# A minibinder against a Nitrospirota tetratricopeptide repeat protein

Target sequence: MVQKSYEANLETALSYLKNDQRKDAVSTMKRALSQVPEDEKLPENLAYLKILFFCARFAIEDTDERIAYYYIKEGIKTKKFYADFLFLDIFLAKLQHRYGDMLSSIIAYLISIDLPDRDAYGYDFVNTDAINEVFTVYLPLAYNNTQNHAMILNVLNNTIEKVKEFSTGENVSKAYDIMRAMDFKSN

Starting binder sequence: MSRDRDRDRDREREEELAERFLELLEEKWEEFDELSDKMSPSDKRDWLFDIVHYFIDMAFDYEDD

A model of the two together, with the target as the first chain:
Amino acid sequence: MVQKSYEANLETALSYLKNDQRKDAVSTMKRALSQVPEDEKLPENLAYLKILFFCARFAIEDTDERIAYYYIKEGIKTKKFYADFLFLDIFLAKLQHRYGDMLSSIIAYLISIDLPDRDAYGYDFVNTDAINEVFTVYLPLAYNNTQNHAMILNVLNNTIEKVKEFSTGENVSKAYDIMRAMDFKSN
Amino acid sequence: MSRDRDRDRDREREEELAERFLELLEEKWEEFDELSDKMSPSDKRDWLFDIVHYFIDMAFDYEDD
Repeated sequence: MVQKSYEANLETALSYLKNDQRKDAVSTMKRALSQVPEDEKLPENLAYLKILFFCARFAIEDTDERIAYYYIKEGIKTKKFYADFLFLDIFLAKLQHRYGDMLSSIIAYLISIDLPDRDAYGYDFVNTDAINEVFTVYLPLAYNNTQNHAMILNVLNNTIEKVKEFSTGENVSKAYDIMRAMDFKSN
Repeated sequence: MSRDRDRDRDREREEELAERFLELLEEKWEEFDELSDKMSPSDKRDWLFDIVHYFIDMAFDYEDD
């Protein structure tokens, strides 16, 4: 079995991160990304998705919002309901005050968090802390920055009911409990 | 009192837009309920999100002023 160069570089970059060598990890991850052929940028290529996710995360940490936006959107274009990209999309939309986009990304995140897709490298943002942050902090922030509260509240309530029809896992249940407890009021 | 009349007209317009918004949303959810059982799980998720995204965008487009 022949390991691809970008897969080897992903493993090397992750080793650098483990050893607190962030600059080397960033450089190596960017090299890995440049080595992924266009015809291998597919939703089933978990190494590509993970490389791209780390490049996006590094860009956010370095306040390179234009680069982060590009990587996040490339990731979502490749795999629409990949929770880690959607979490970063929510966070970047928050930083950029794009509250409509933020709400849409929160819904996509809700759809994604109990999908049966396995990430061989693990999800950074499918856990109790991330779910709490999205639904106790980001969702109220986005909602409170709309003028049409009645319209948005109806969309949210309808969405909850529809998502429950095919997303009944533990993570979706946590999100629903949080959303039901929230008191969204019209201005 | 002329400014009160303007505020009342704006509120009435908002209420009419909200009612039409909810009617359209209900129509979309009825269509989704009727047809989505015949779709793959992946197509259902895409359609659900497309509906939600469309109505979120519409709600932001309806913002006054």

All structures and outcomes here come from computational predictions of the binding interface, not from measurements.

## The middle of binder helix 2

Problem: F49I replaces binder Phe49, which rests against target Lys80, Phe81, Ser104 and Ala108. Which is predicted to bind more tightly, this mutant or the starting design?

Solution: The starting design, by far, so it remains the running best. Ile49 meets target Tyr82, Ala108 and Ile111, while binder Asp46 and Asp50 lose their salt bridges to target Lys80. The flat ring probably seats this stretch against the target's loop.

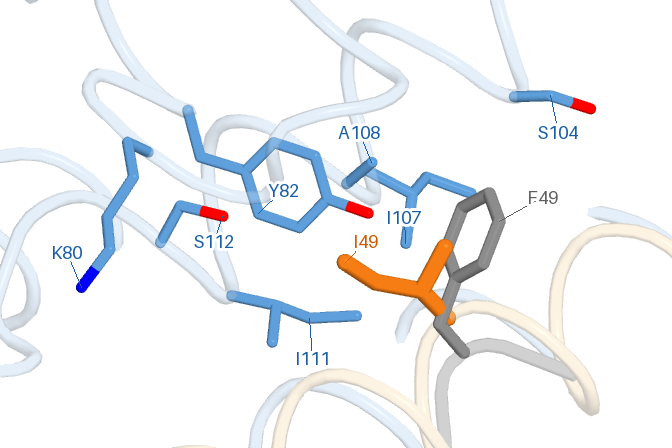
F49I, with the old side chain gray, the new one orange, and target residues including Lys80, Tyr82 and Ala108 blue. Each close-up shows one of several predicted models, with close polar atoms joined by dashes; the text goes by what most predictions agree on, which may be fewer bonds.

Problem: V52Y enlarges binder Val52, which touches target Ile107 and Thr159. True or false: predicted binding changes very little.

Solution: False; predicted binding deteriorates sharply. No reliable bound arrangement emerges, suggesting that tyrosine is too large for the space between these target helices.

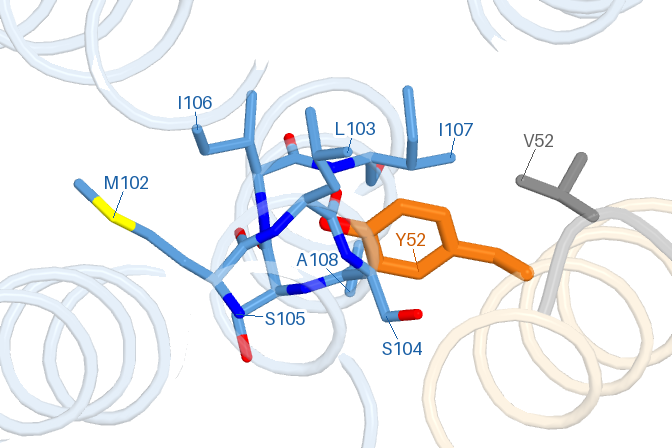
V52Y laid onto the earlier pose, near target Leu103, Ser104 and Ile107.

## Binder helix 1 and the end of helix 2

Problem: L25Q makes binder Leu25, lying against target Asn154 and Val155, polar. How would modelled binding shift?

Solution: It would probably not shift, and leucine stays. Gln25 keeps the target Val155 contact and hydrogen-bonds to target Asn154 and Asn158, but binder Trp29 loses its own bond to the latter. Gains and losses may cancel.

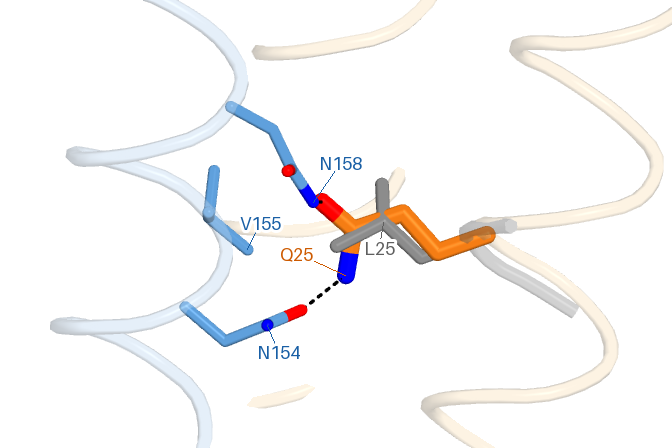
L25Q with target Asn154, Val155 and Asn158.

Problem: A18H enlarges binder Ala18, which only grazes target Met151. Is this mutant predicted to be a stronger binder than the running best, or a weaker one?

Solution: Neither; the predictions are equivalent, and alanine stays. His18 reaches target Ala150 and Met151, but this extra contact apparently adds little.

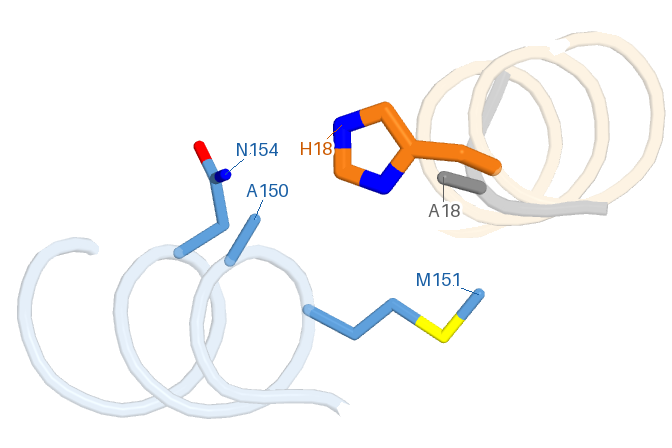
A18H with target Ala150, Met151 and Asn154.

Problem: F60G removes the ring of binder Phe60, nestled among target Tyr99, Gly100, Leu103, Thr146 and Ile152. True or false: this would boost predicted affinity.

Solution: False; predicted affinity falls steeply. Gly60 makes no lasting target contact. The substitution likely empties a largely hydrophobic pocket, and flexible glycine may also loosen helix 2.

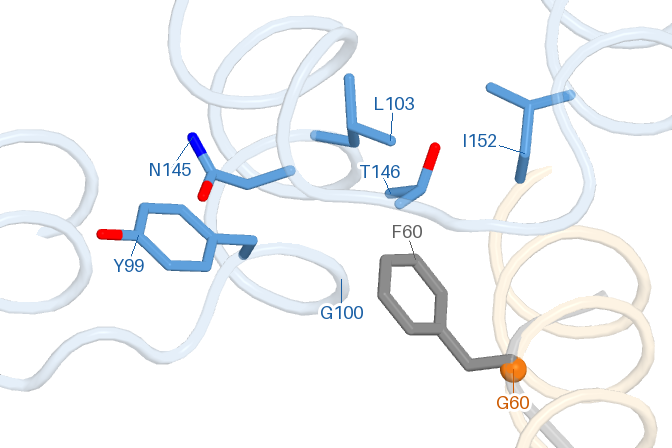
F60G with target residues including Tyr99, Leu103 and Ile152.

Problem: W29F shrinks binder Trp29 in helix 1, which hydrogen-bonds to target Asn158 and leans on it and Lys162. Does this reduce predicted affinity?

Solution: No, predicted affinity increases, and W29F joins the running best. Phe29 touches target Asn158, Thr159 and Lys162, though the hydrogen bond disappears and binder Leu48 leaves target Ile111. A compact, nonpolar ring seems to fit well enough to outweigh those losses.

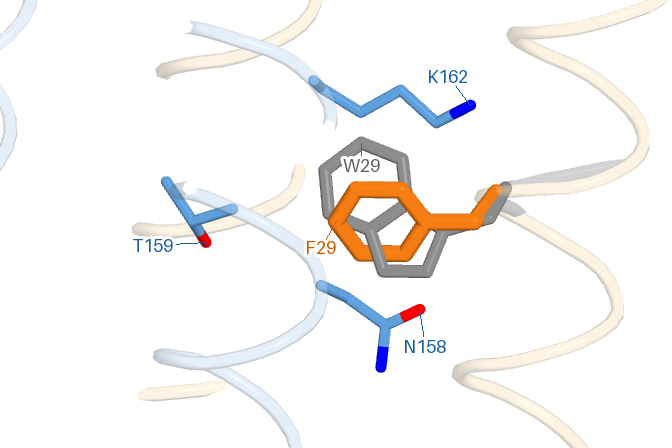
W29F with target Asn158, Thr159 and Lys162.

## Around target Thr159 and Lys162

Problem: V52I adds a carbon to binder Val52, between target Ile107 and Thr159. Which is expected to bind more tightly, the mutant or the running best?

Solution: The running best is expected to. Ile52 keeps the same partners, and binder Glu63 gains a hydrogen bond to the target Asn148 backbone, so the contacts don't explain the decline. Crowding would fit both this result and V52Y.

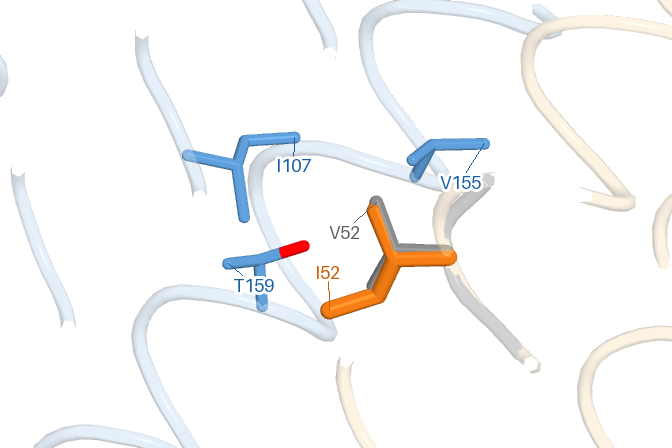
V52I with target Ile107, Val155 and Thr159.

Problem: L48P replaces binder Leu48, which contacts target Lys162 and Phe166 from helix 2. True or false: computed binding hardly changes.

Solution: False; computed binding deteriorates greatly, and the binder cannot be placed with confidence. Proline lacks a backbone amide hydrogen, so it probably disrupts the helix as well as removing leucine's packing.

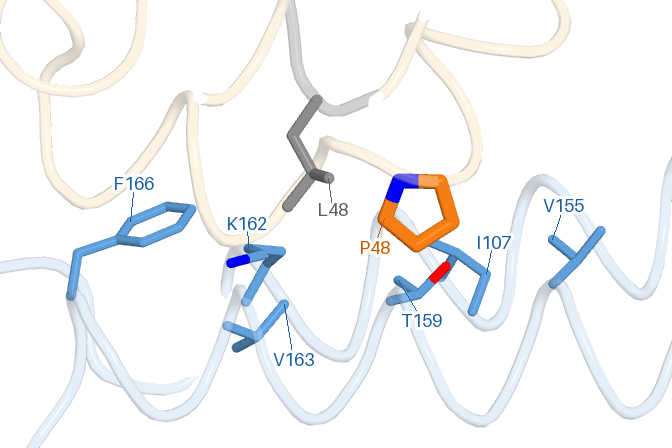
L48P laid onto the earlier pose, near target Lys162, Val163 and Phe166.

Problem: F32Y and L48E alter binder Phe32 in helix 1 and Leu48 in helix 2, both touching target Lys162 and Phe166. How would predicted binding shift?

Solution: It would likely weaken severely, with no dependable placement. Glutamate might pair with lysine, but burying its charge beside a phenyl ring probably costs more. Tyrosine's hydroxyl could also interfere; neither substitution is tested alone.

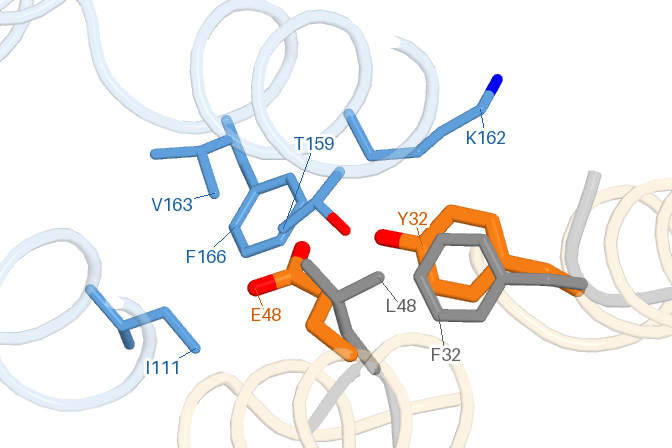
F32Y and L48E laid onto the earlier pose, near target Lys162 and Phe166.

Problem: L25K and F29T change binder Leu25, against target Asn154 and Val155, and binder Phe29, against target Asn158, Thr159 and Lys162. Is the prediction a stronger binder or a weaker one?

Solution: A much weaker one is predicted, and its position on the target is uncertain. Losing the ring, adding a charge beside target Val155, or both may undo helix 1's packing.

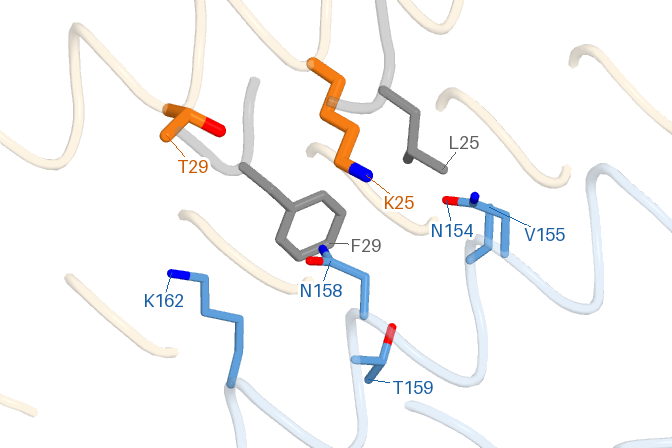
L25K and F29T with target residues including Val155, Asn158 and Lys162.

## Along the target helix bearing Asn154

Problem: L22S shortens binder Leu22, beside target Asn154, while I56Y enlarges binder Ile56, over target Gly100, Leu103 and Ser104. True or false: together they would raise modelled affinity.

Solution: False; modelled affinity drops sharply. Ser22 hydrogen-bonds to target Asn154, and Tyr56 extends to target Ile107, Ile152 and Val155, but binder Phe49, Ala59 and Phe60 all lose some contact. Tyrosine may wedge helix 2 away, although serine could share the blame.

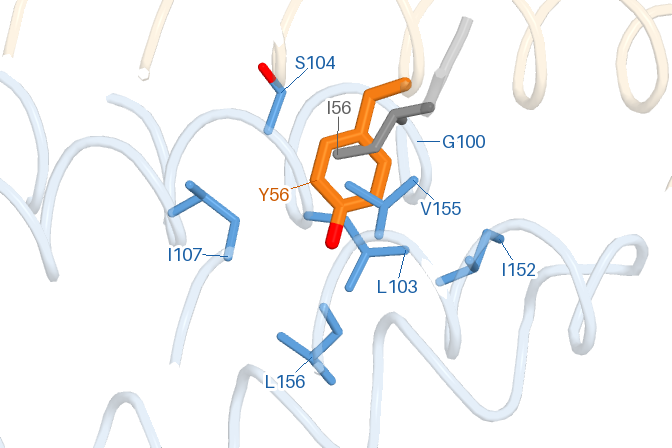
I56Y with target residues including Leu103, Ile107, Ile152 and Val155.

Problem: A59E adds a charge at binder Ala59, which fits against target Met151 and Ile152 while its backbone hydrogen-bonds to target Asn148. Does this reduce computed affinity?

Solution: Yes, computed affinity decreases greatly. Glu59 finds no steady partner, the binder shifts, and its Phe21, Val52 and Tyr62 lose contacts. This snug, nonpolar spot probably cannot house a long, charged side chain.

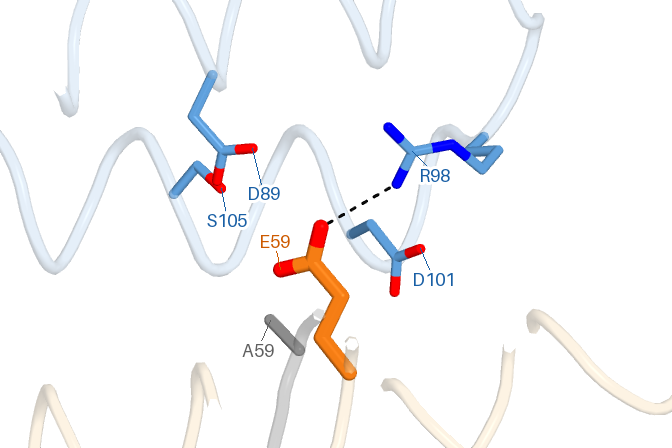
A59E with the old binder laid onto the new pose, near target Asp89, Arg98 and Asp101.

Problem: L22I reshapes binder Leu22, which touches target Asn154 from helix 1. Which is predicted to hold the target more tightly, the mutant or the running best?

Solution: Neither; they look equivalent, and leucine stays. Ile22 also touches target Asn154, so the exact branching appears unimportant here.

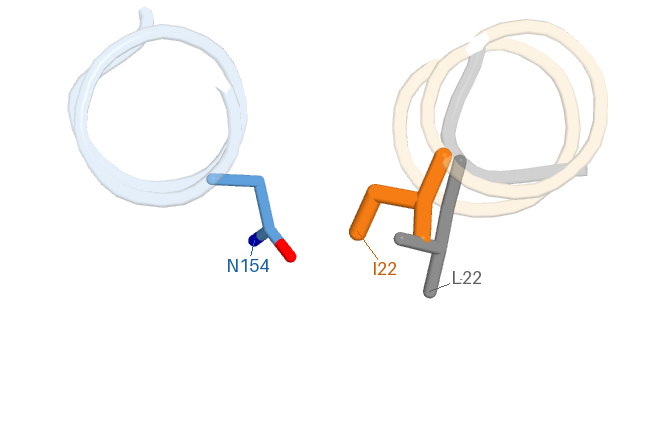
L22I with target Asn154.

Problem: F29Y adds a hydroxyl to binder Phe29, among target Asn158, Thr159 and Lys162. True or false: predicted binding changes very little.

Solution: False; predicted binding becomes far worse. Tyr29 still meets target Asn158 and Lys162, but trades packing against target Thr159 for a hydrogen bond. That bond may not repay the cost of stripping water from the hydroxyl, consistent with phenylalanine also outdoing the hydrogen-bonding tryptophan.

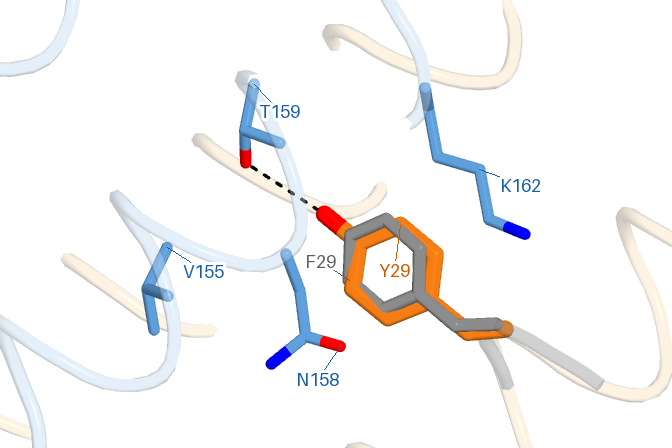
F29Y with target Val155, Asn158, Thr159 and Lys162.

## Around target Met151 and Ser104

Problem: A59R and F60L replace binder Ala59, by target Asn148, Met151 and Ile152, and binder Phe60, in the pocket around target Tyr99 and Leu103. Is the modelled binder stronger or weaker?

Solution: Neither; modelled binding is equivalent, and the pair is not kept. The binder docks differently: Arg59 forms salt bridges with target Asp89 and Asp101, while Leu60 meets target Tyr69, Lys73 and Ile76. The tie therefore does not show that the original site tolerates either substitution.

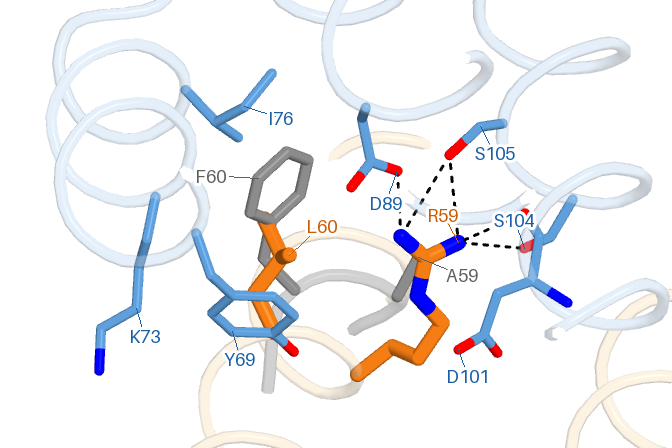
A59R and F60L with the old binder laid onto the new pose, near target Tyr69, Ile76, Asp89 and Asp101.

Problem: L17Y and H53Q change binder Leu17, which brushes target Met151, and binder His53, which hydrogen-bonds to target Ser104. True or false: they would boost predicted affinity.

Solution: False; predicted affinity stays level, and neither is kept. Tyr17 rests on target Met151, Gln53 preserves the hydrogen bond, and binder Glu63 gains one to the target Asn148 backbone. Glutamine seems able to stand in for histidine.

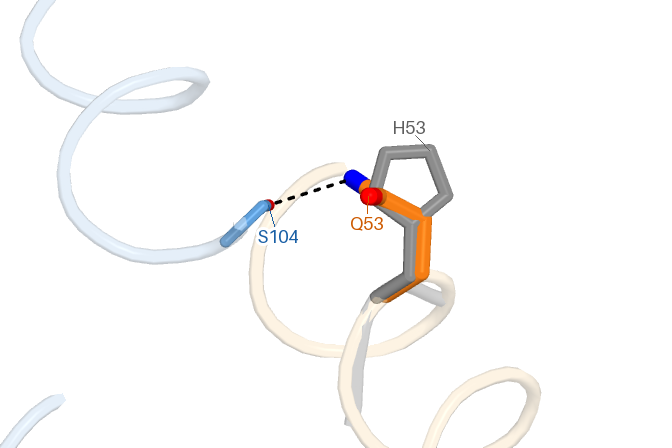
H53Q with target Ser104.

Problem: F21W and F29D replace binder Phe21, on target Met151 and Val155, and binder Phe29, on target Asn158, Thr159 and Lys162. Do they reduce expected affinity?

Solution: Yes, expected affinity decreases steeply, and no convincing complex forms. Aspartate removes the nonpolar ring that position 29 seems to prefer, and tryptophan may be too bulky, but their effects cannot be separated.

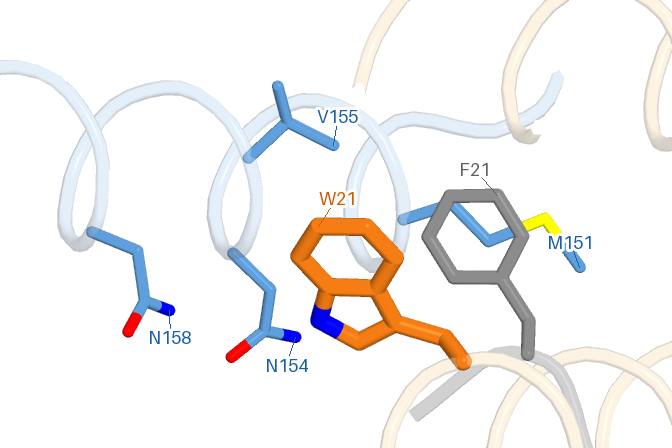
F21W laid onto the earlier pose, near target Met151 and Val155.

Problem: A18E and Y62I change binder Ala18 in helix 1, which grazes target Met151, and binder Tyr62 in helix 2, which lies against it. Which is predicted to bind more tightly, the mutant or the running best?

Solution: The mutant is, and both substitutions are carried forward. Glu18 and Ile62 each contact target Met151, perhaps enclosing it better between glutamate's methylene groups and a compact hydrophobic side chain. Neither can be credited alone.

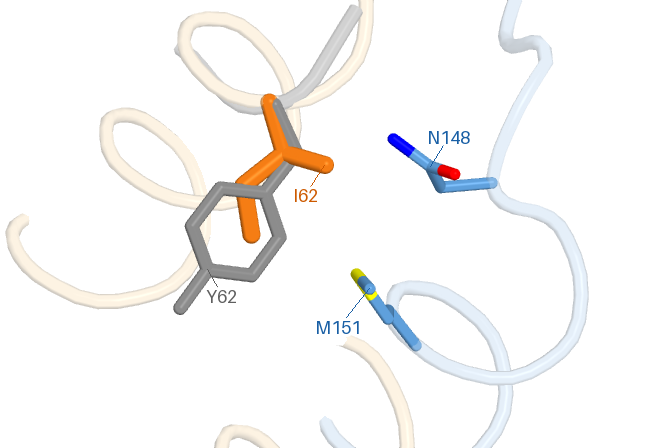
Y62I with target Asn148 and Met151.

## The whole interface

The overall best design carries A18E, W29F and Y62I. Its interface is confidently modelled, and it is predicted to bind better than the start.

Final binder sequence: MSRDRDRDRDREREEELEERFLELLEEKFEEFDELSDKMSPSDKRDWLFDIVHYFIDMAFDIEDD

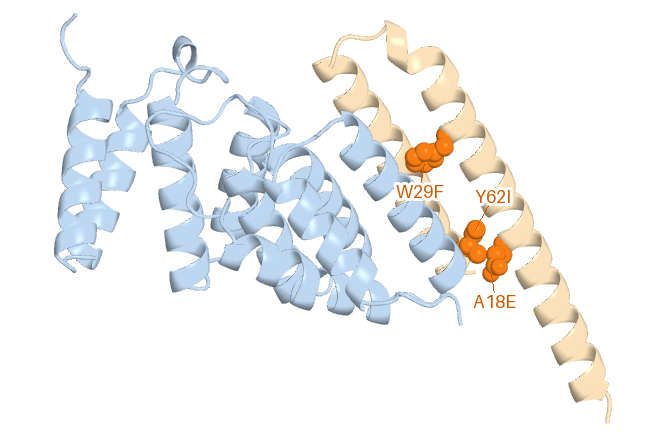
The final complex, with the target pale blue, the binder pale orange, and the side chains changed by A18E, W29F and Y62I as orange spheres.

The predictions favor closely fitted nonpolar side chains along binder helix 2: Leu48 against target Phe166, aromatic Phe49 by target Phe81, small Val52 between target Ile107 and Thr159, tiny Ala59 against target Ile152, and aromatic Phe60 by target Tyr99. Ile56 probably belongs with them. Alongside, binder Asp46 and Asp50 pair with target Lys80, and binder position 53 offers target Ser104 a hydrogen bond.

On binder helix 1, they favor phenylalanine at 29, with the Phe21 and Phe32 rings retained, and Glu18 together with helix 2's Ile62 around target Met151. Binder positions 17, 22 and 25 tolerate some variation.

In the binder, the predictions argue against extra bulk at 52, a hydroxyl at 29, proline at 48, glutamate at 59, and losing the rings at 49 or 60 in this pose. New hydrogen bonds appear to be a poor trade for snug nonpolar packing.